# Tuning a minibinder against a Neisseria shayeganii bacteriophage protein

An uncharged asparagine sits on a helix crowded with arginines and lysines. It marks the site on our target, a bacteriophage protein from Neisseria shayeganii, where a 72-residue minibinder is modelled to dock.

Target sequence: MNEQALFGSVEEALTFAFHYSAEQSPRTPMTALAQGGAIGSGKGLHGVDGAAQAAMILNKLDALPKEQRWALTVRFGDVERECPCCGHPAKSNEWKDAVDGLSWCVELEGIPKQMRHAMIAKVLCRQPHNFRADCERYGLVLRTLNRQKNSLKTRLNALERKGLDEMRDILFDLLPNAA

Starting binder: MRLFSEEDFRRAAEALESQRNFDDDDRELAELFREAIEEGVYKDPEAQAAFFEKLDEEQGFLEDDFFRLIQQ

The predicted pose of the binder on its target:
């Protein structure tokens, strides 16, 4: 393993970048003290380099083909941001937009938008959802829906894999060299 | 008619468990594949055919999906 690698994997780098960005707070003295060594797997990322690394990773992600970017955003950007005024958790607009974008890229004709969004979240975020109840509500056949879910899973997993491979190459200097 | 071996069922379960987005549906499928091994489903062509028919009916998981898993 590269002793100078900041992250153990591209997945860790993406998780770090999305989670760091989601907090939005500059590290206050108390927050920085409490988070000493707690953020991601990146040793030595405290202080000066954390915000710059998160921004750099997210900027590189923006350069991917849109479907790959959307898949990674849904998979790794599944973080809730706490509203400072009311404290209610909410998904980011970026995450919601990525789910919507993916829902238009997949051939799920005859499936309501809310169900398509739930299927994407199920596949990429492992969010449970009661599709049997939806089939009953909308008059859909569960066997057919399950076949569509399995096909969608194959498609989304391929998009994620391609996006991760591209990001692994792009972030080479931050990752271990296994060769 | 394809006859999948004990090793094929094990490989399918392991392939699901190694996925980046391993979820509750995958866990259930992997459990079903391991139960099929324990029950000896792979030893009997009729038992194997019945297993895959039930898998499609309940999970929408086709024999072609299984074949795809074990070819990795």
């Amino acid at each position: 393993m590269n002793e100078q690698a900041l992250f153990g994997s591209v997945e860790e780098a993406l998780t770090f970048a999305f989670h760091y960005s989601a907090e939005q707070s500059p590290r206050t003295p108390m927050t920085a003290l409490a988070q000493g060594g707690a953020i991601g797997s990146g040793k030595g990322l405290h202080g000066v380099d954390g915000a710059a690394q998160a921004a750099m990773i997210l900027n590189k992600l923006d350069a991917l083909p849109k479907e790959q970017r959307w898949a990674l955003t849904v998979r790794f950007g599944d973080v809730e941001r706490e509203c400072p005024c009311c404290g209610h958790p909410a998904k980011s607009n970026e995450w919601k937009d990525a789910v919507d974008g993916l829902s238009w890229c997949v051939e799920l004709e005859g499936i309501p938008k809310q169900m398509r969004h739930a299927m994407i979240a199920k596949v990429l975020c492992r969010q449970p959802h009661n599709f049997r109840a939806d089939c009953e509500r909308y008059g859909l056949v569960l066997r057919t829906l399950n076949r569509q879910k399995n096909s969608l899973k194959t498609r989304l997993n391929a998009l994620e894999r391609k996006g991760l491979d591209e990001m692994r190459d792009i972030l080479f200097d931050l990752l271990p060299n296994a060769a | 008619m394809r006859l999948f071996s004990e090793e094929d069922f094990r490989r399918a379960a392991e392939a699901l468990e190694s996925q980046r987005n391993f979820d509750d549906d995958d866990r259930e499928l992997a459990e079903l594949f391991r139960e099929a091994i324990e029950e000896g489903v792979y030893k009997d062509p009729e038992a194997q055919a019945a297993f895959f028919e039930k898998l499609d009916e309940e999970q929408g998981f086709l024999e072609d999906d299984f074949f795809r898993l074990i070819q990795q």

That asparagine, the target's N150, starts out hydrogen-bonded to the binder's backbone at Q59 and G60. Around it, binder aspartates form salt bridges with the target's K122, R147, K149 and K153.

Each candidate makes one substitution in the incumbent, the best design so far, and is compared with it. All structures, and all verdicts on binding, are computed rather than measured.

## Candidate 1: D56L

The predicted verdict on D56L is a large loss. In the binder's third helix, D56 forms a salt bridge with the target's R147. With leucine there, no reliable binding pose emerges. Leucine is close to aspartate in shape but has no charge, so the missing attraction is the likely cause.

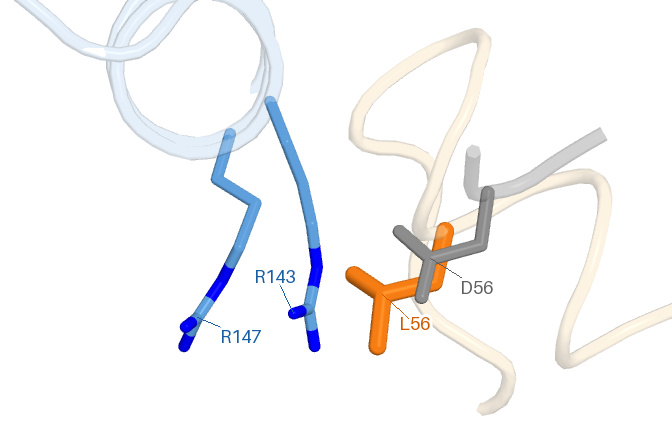
D56L beside target R143 and R147, with the old side chain gray, the new one orange and target residues blue. These views use one predicted model apiece and draw its polar contacts as dashes; only those that persist from model to model count as bonds in the text.

## Candidate 2: E57P

As far as predicted binding goes, E57P is detrimental. The binder's E57 only grazes the target's R143, yet the proline variant cannot be placed with confidence. Proline lacks the backbone hydrogen that a helix uses for bonding, so it may distort the third helix right beside D56.

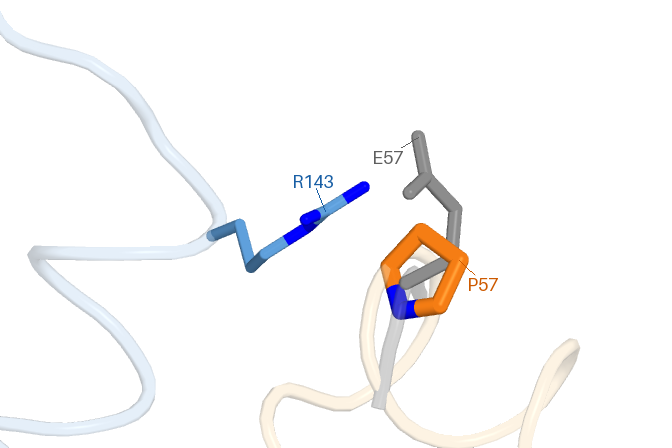
E57P near target R143, with the variant overlaid on the earlier design's pose.

## Candidate 3: N21R

With N21R, the binder is expected to grip the target far less well. From a binder loop, N21 hydrogen-bonds to the target's R75, N157 and E160, whereas the arginine variant finds no convincing fit. A long, positive side chain probably struggles in a spot that suits a short amide and already has arginines nearby.

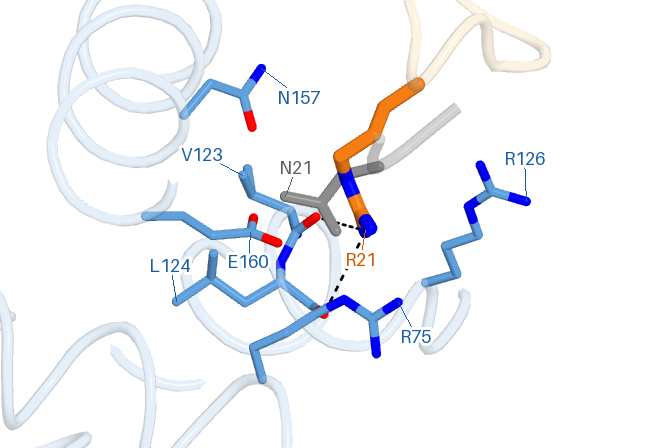
N21R among target R75, V123, L124, R126, N157 and E160.

## Candidate 4: F61L

According to the prediction, the F61L variant binds worse than the incumbent. This binder position lies in the loop between the third and fourth helices, and both side chains merely brush the target's N150. The contacts do not explain the loss. The starting design remains the incumbent.

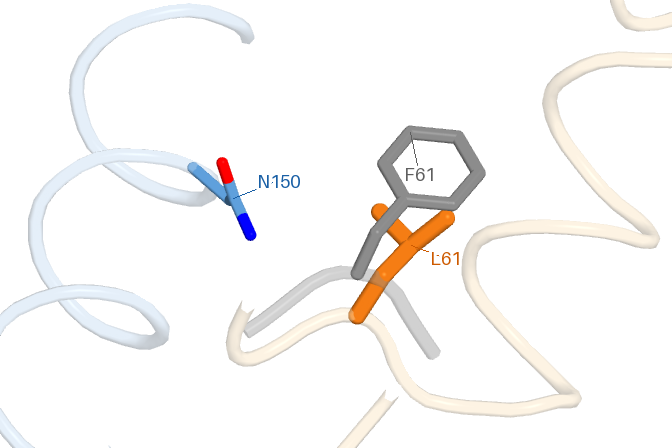
F61L next to target N150.

## Candidate 5: Q19F

For Q19F, the computed verdict is a gain. The binder's loop glutamine hardly reaches the target's K153 and N157, while phenylalanine rests against both. Lysine has a long hydrocarbon stem beneath its charge, which plausibly makes a good surface for an aromatic ring.

The neighbours shift too. Binder R20 leaves the target's E11 and L164 to lie against R75, despite their like charges, and hydrogen-bond to the backbone of L124. Binder N21 loses its hydrogen bond to target E160. Q19F is carried forward in the new incumbent.

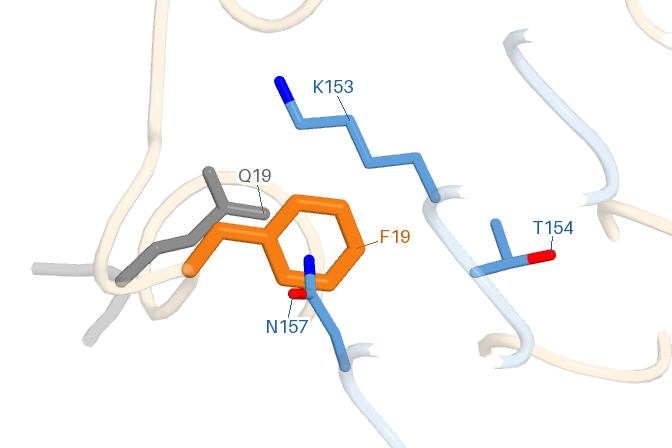
Q19F with target K153, T154 and N157.

## Candidate 6: R20D

For modelled binding, R20D is harmful. The binder's loop arginine sits close to the target's positive R75 and R126, and aspartate turns those repulsions into salt bridges, while binder N21 settles against R126. However, the hydrogen bonds with target L124 and R126 disappear, and a salt bridge with target E160 becomes a meeting of negative charges. Arginine's reach and bonding seem to outweigh its awkward neighbours.

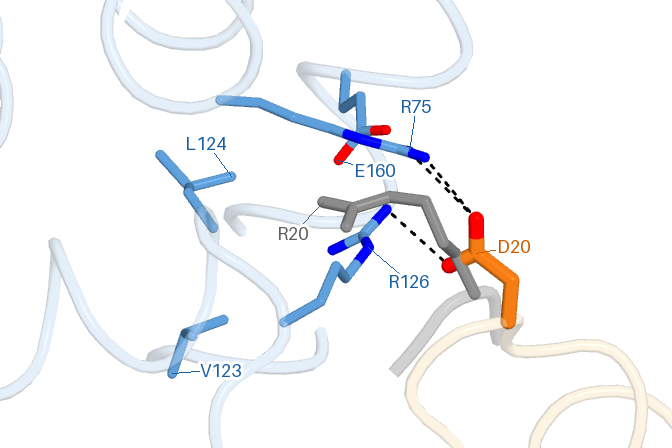
R20D among target R75, V123, L124, R126 and E160.

## Candidate 7: D26M

With D26M, the binder's predicted grip weakens. In its second helix, D26 forms a salt bridge with the target's K153, which methionine can only lean against. Binder F61 gains contact with target T154, but binder F19 and N21 lose their hold on K153. The aspartate may help position that lysine for its other partners.

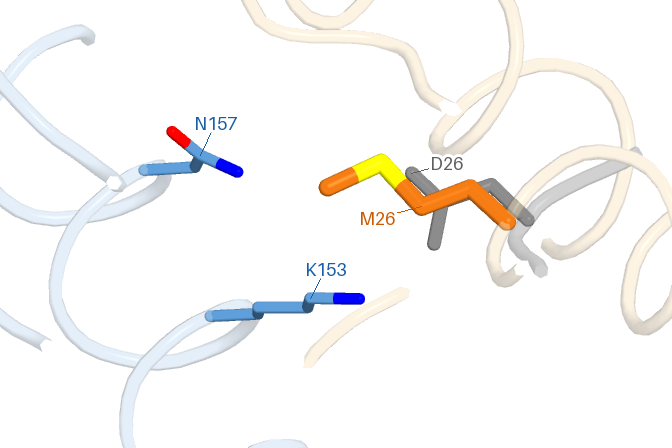
D26M beside target K153 and N157.

## Candidate 8: F61K

The prediction has the F61K variant binding far worse than the incumbent. Binder F61 now lies against the target's N150, and with lysine in its place the docking becomes uncertain. Removing the ring while adding positive charge near a very positive helix could account for this.

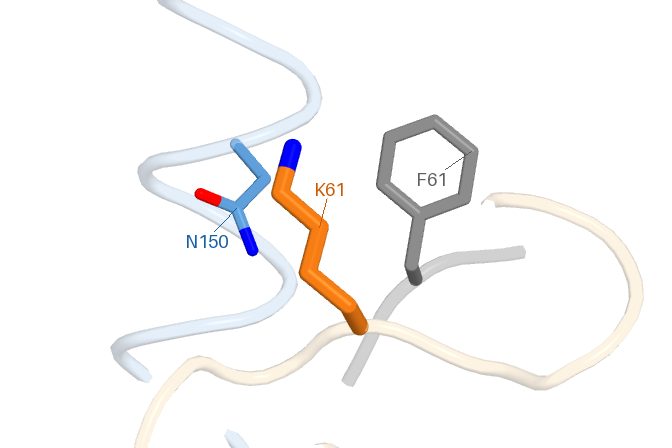
F61K next to target N150.

## Candidate 9: D56E

D56E comes out as a predicted loss. In the incumbent, D56 forms salt bridges with the target's R143 and R147. Glutamate keeps only the link to R147, although binder D65 gains contact with target S151. Since the charge is unchanged, the extra carbon probably places it less well. Together with D56L, this suggests that both charge and length matter.

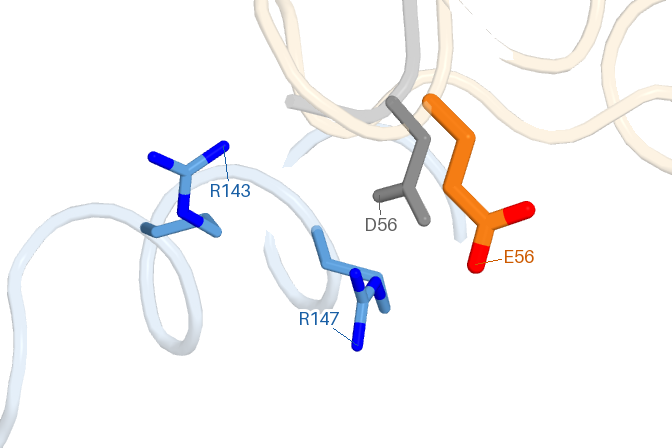
D56E beside target R143 and R147.

## Candidate 10: F61L with Q19F in place

In terms of computed binding, F61L is strongly detrimental here. The incumbent's F61 presses against the target's N150, while the leucine variant yields no trustworthy pose. Leucine has now fallen short in both backgrounds, so being hydrophobic seems insufficient. The larger, flat ring may help shape this binder loop.

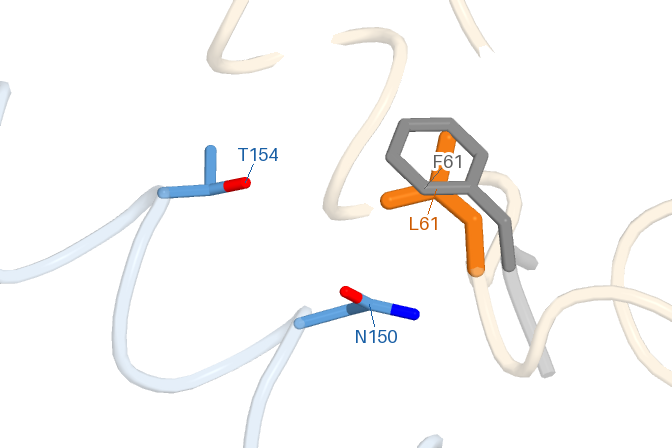
F61L with target N150 and T154.

## Candidate 11: D65T

With D65T, the binder is predicted to grip the target far better. From the binder's fourth helix, aspartate and threonine both sit against the target's N150. The new contact is farther along, where binder Q72 hydrogen-bonds to the backbone of target T154.

A neutral, branched side chain may let this end of the binder settle differently, though the contacts do not fully explain so large a gain. D65T joins Q19F in the incumbent.

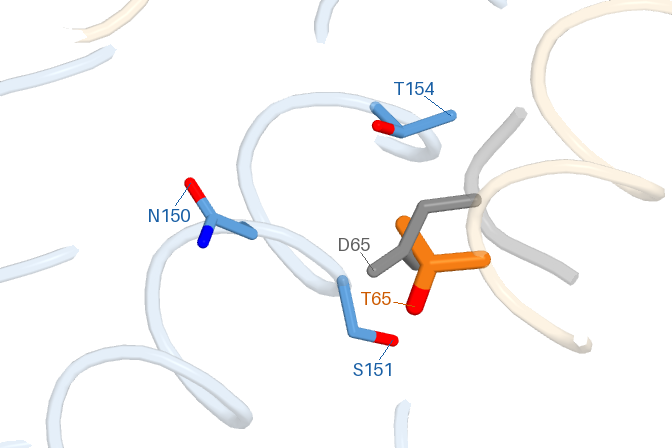
D65T with target N150, S151 and T154.

## Candidate 12: R20D with D65T in place

By the prediction, this R20D variant binds less well than the incumbent. Aspartate forms a salt bridge with the target's R126, though not with R75 this time, and again sits near the negative E160. As before, giving up arginine's links to target E160 and L124 appears to cost more than the new pairing returns.

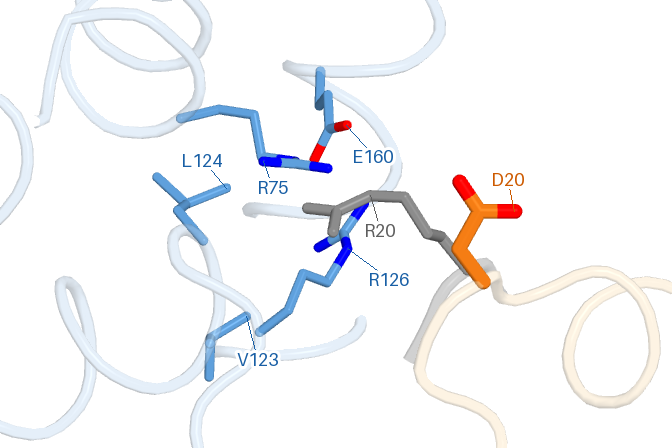
R20D surrounded by target R75, V123, L124, R126 and E160.

## Candidate 13: L3Q

The computed verdict on L3Q is neutral. In this loop near the binder's N-terminus, neither leucine nor glutamine makes lasting contact with the target, which is probably why the change in polarity matters little. The incumbent keeps L3.

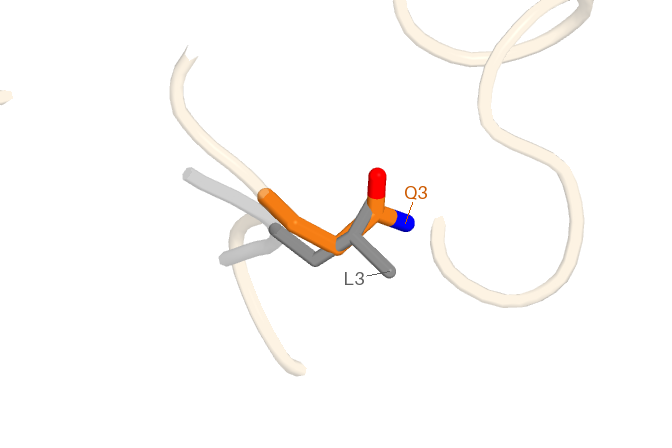
L3Q, with no target residue near enough to draw.

## Candidate 14: L29I

As far as predicted binding goes, L29I makes little difference. From the binder's second helix, leucine and isoleucine each just skim the target's N150. Exchanging similar hydrophobic side chains at so light a contact presumably disturbs little, and L29 stays.

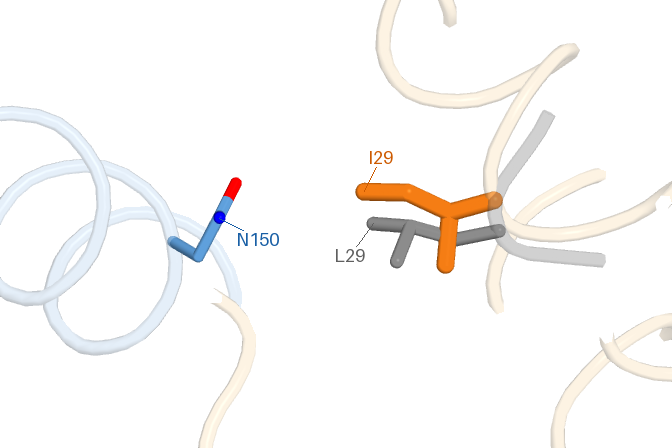
L29I near target N150.

## Candidate 15: R68L

With R68L, the modelled grip is about the same. In the binder's fourth helix, R68 lies against the target's R155 despite their shared charge. Leucine keeps the contact and removes the repulsion without a clear benefit, suggesting that charge matters little here. The substitution is not kept.

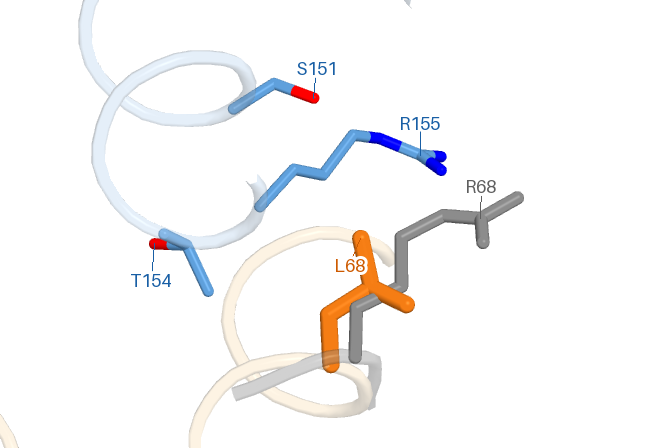
R68L with target S151, T154 and R155.

## The resulting design: Q19F and D65T

The best design overall carries Q19F and D65T. It has a confidently modelled interface and is predicted to bind far better than the starting binder.

Final sequence: MRLFSEEDFRRAAEALESFRNFDDDDRELAELFREAIEEGVYKDPEAQAAFFEKLDEEQGFLEDTFFRLIQQ

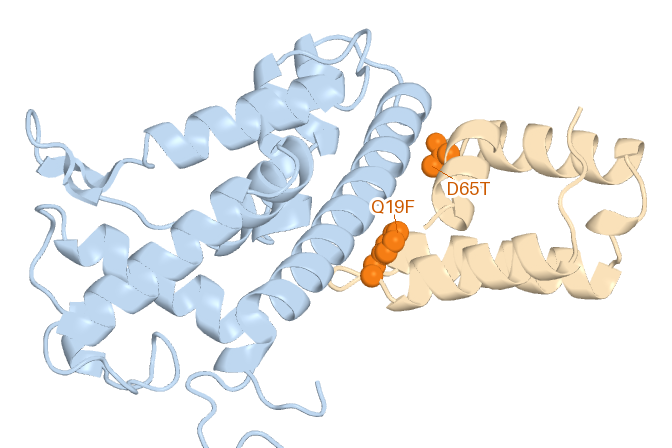
The whole final complex, with the target pale blue, the binder pale orange and the Q19F and D65T side chains as orange spheres.

## What this target wants

The predictions favor well-placed aspartates facing the target's positive helix: binder D56 against R147, and binder D26 against K153. Binder D23 and D25 also form salt bridges, though neither was varied. Negative charge is not preferred everywhere, however. Binder position 65 does better with threonine beside target N150, and position 20 with an arginine that reaches target E160 and the L124 backbone.

They also favor phenylalanine at binder position 19, against target K153 and N157, and at position 61, against target N150, along with a small, hydrogen-bonding asparagine at position 21. Binder positions 3, 29 and 68 tolerate the substitutions tried.

The changes they argue against in the binder are long positive side chains at 21 or 61, leucine in place of the ring at 61, proline at 57, and trading the aspartates at 26 or 56 for hydrophobic residues. At 56, even glutamate is predicted to weaken binding.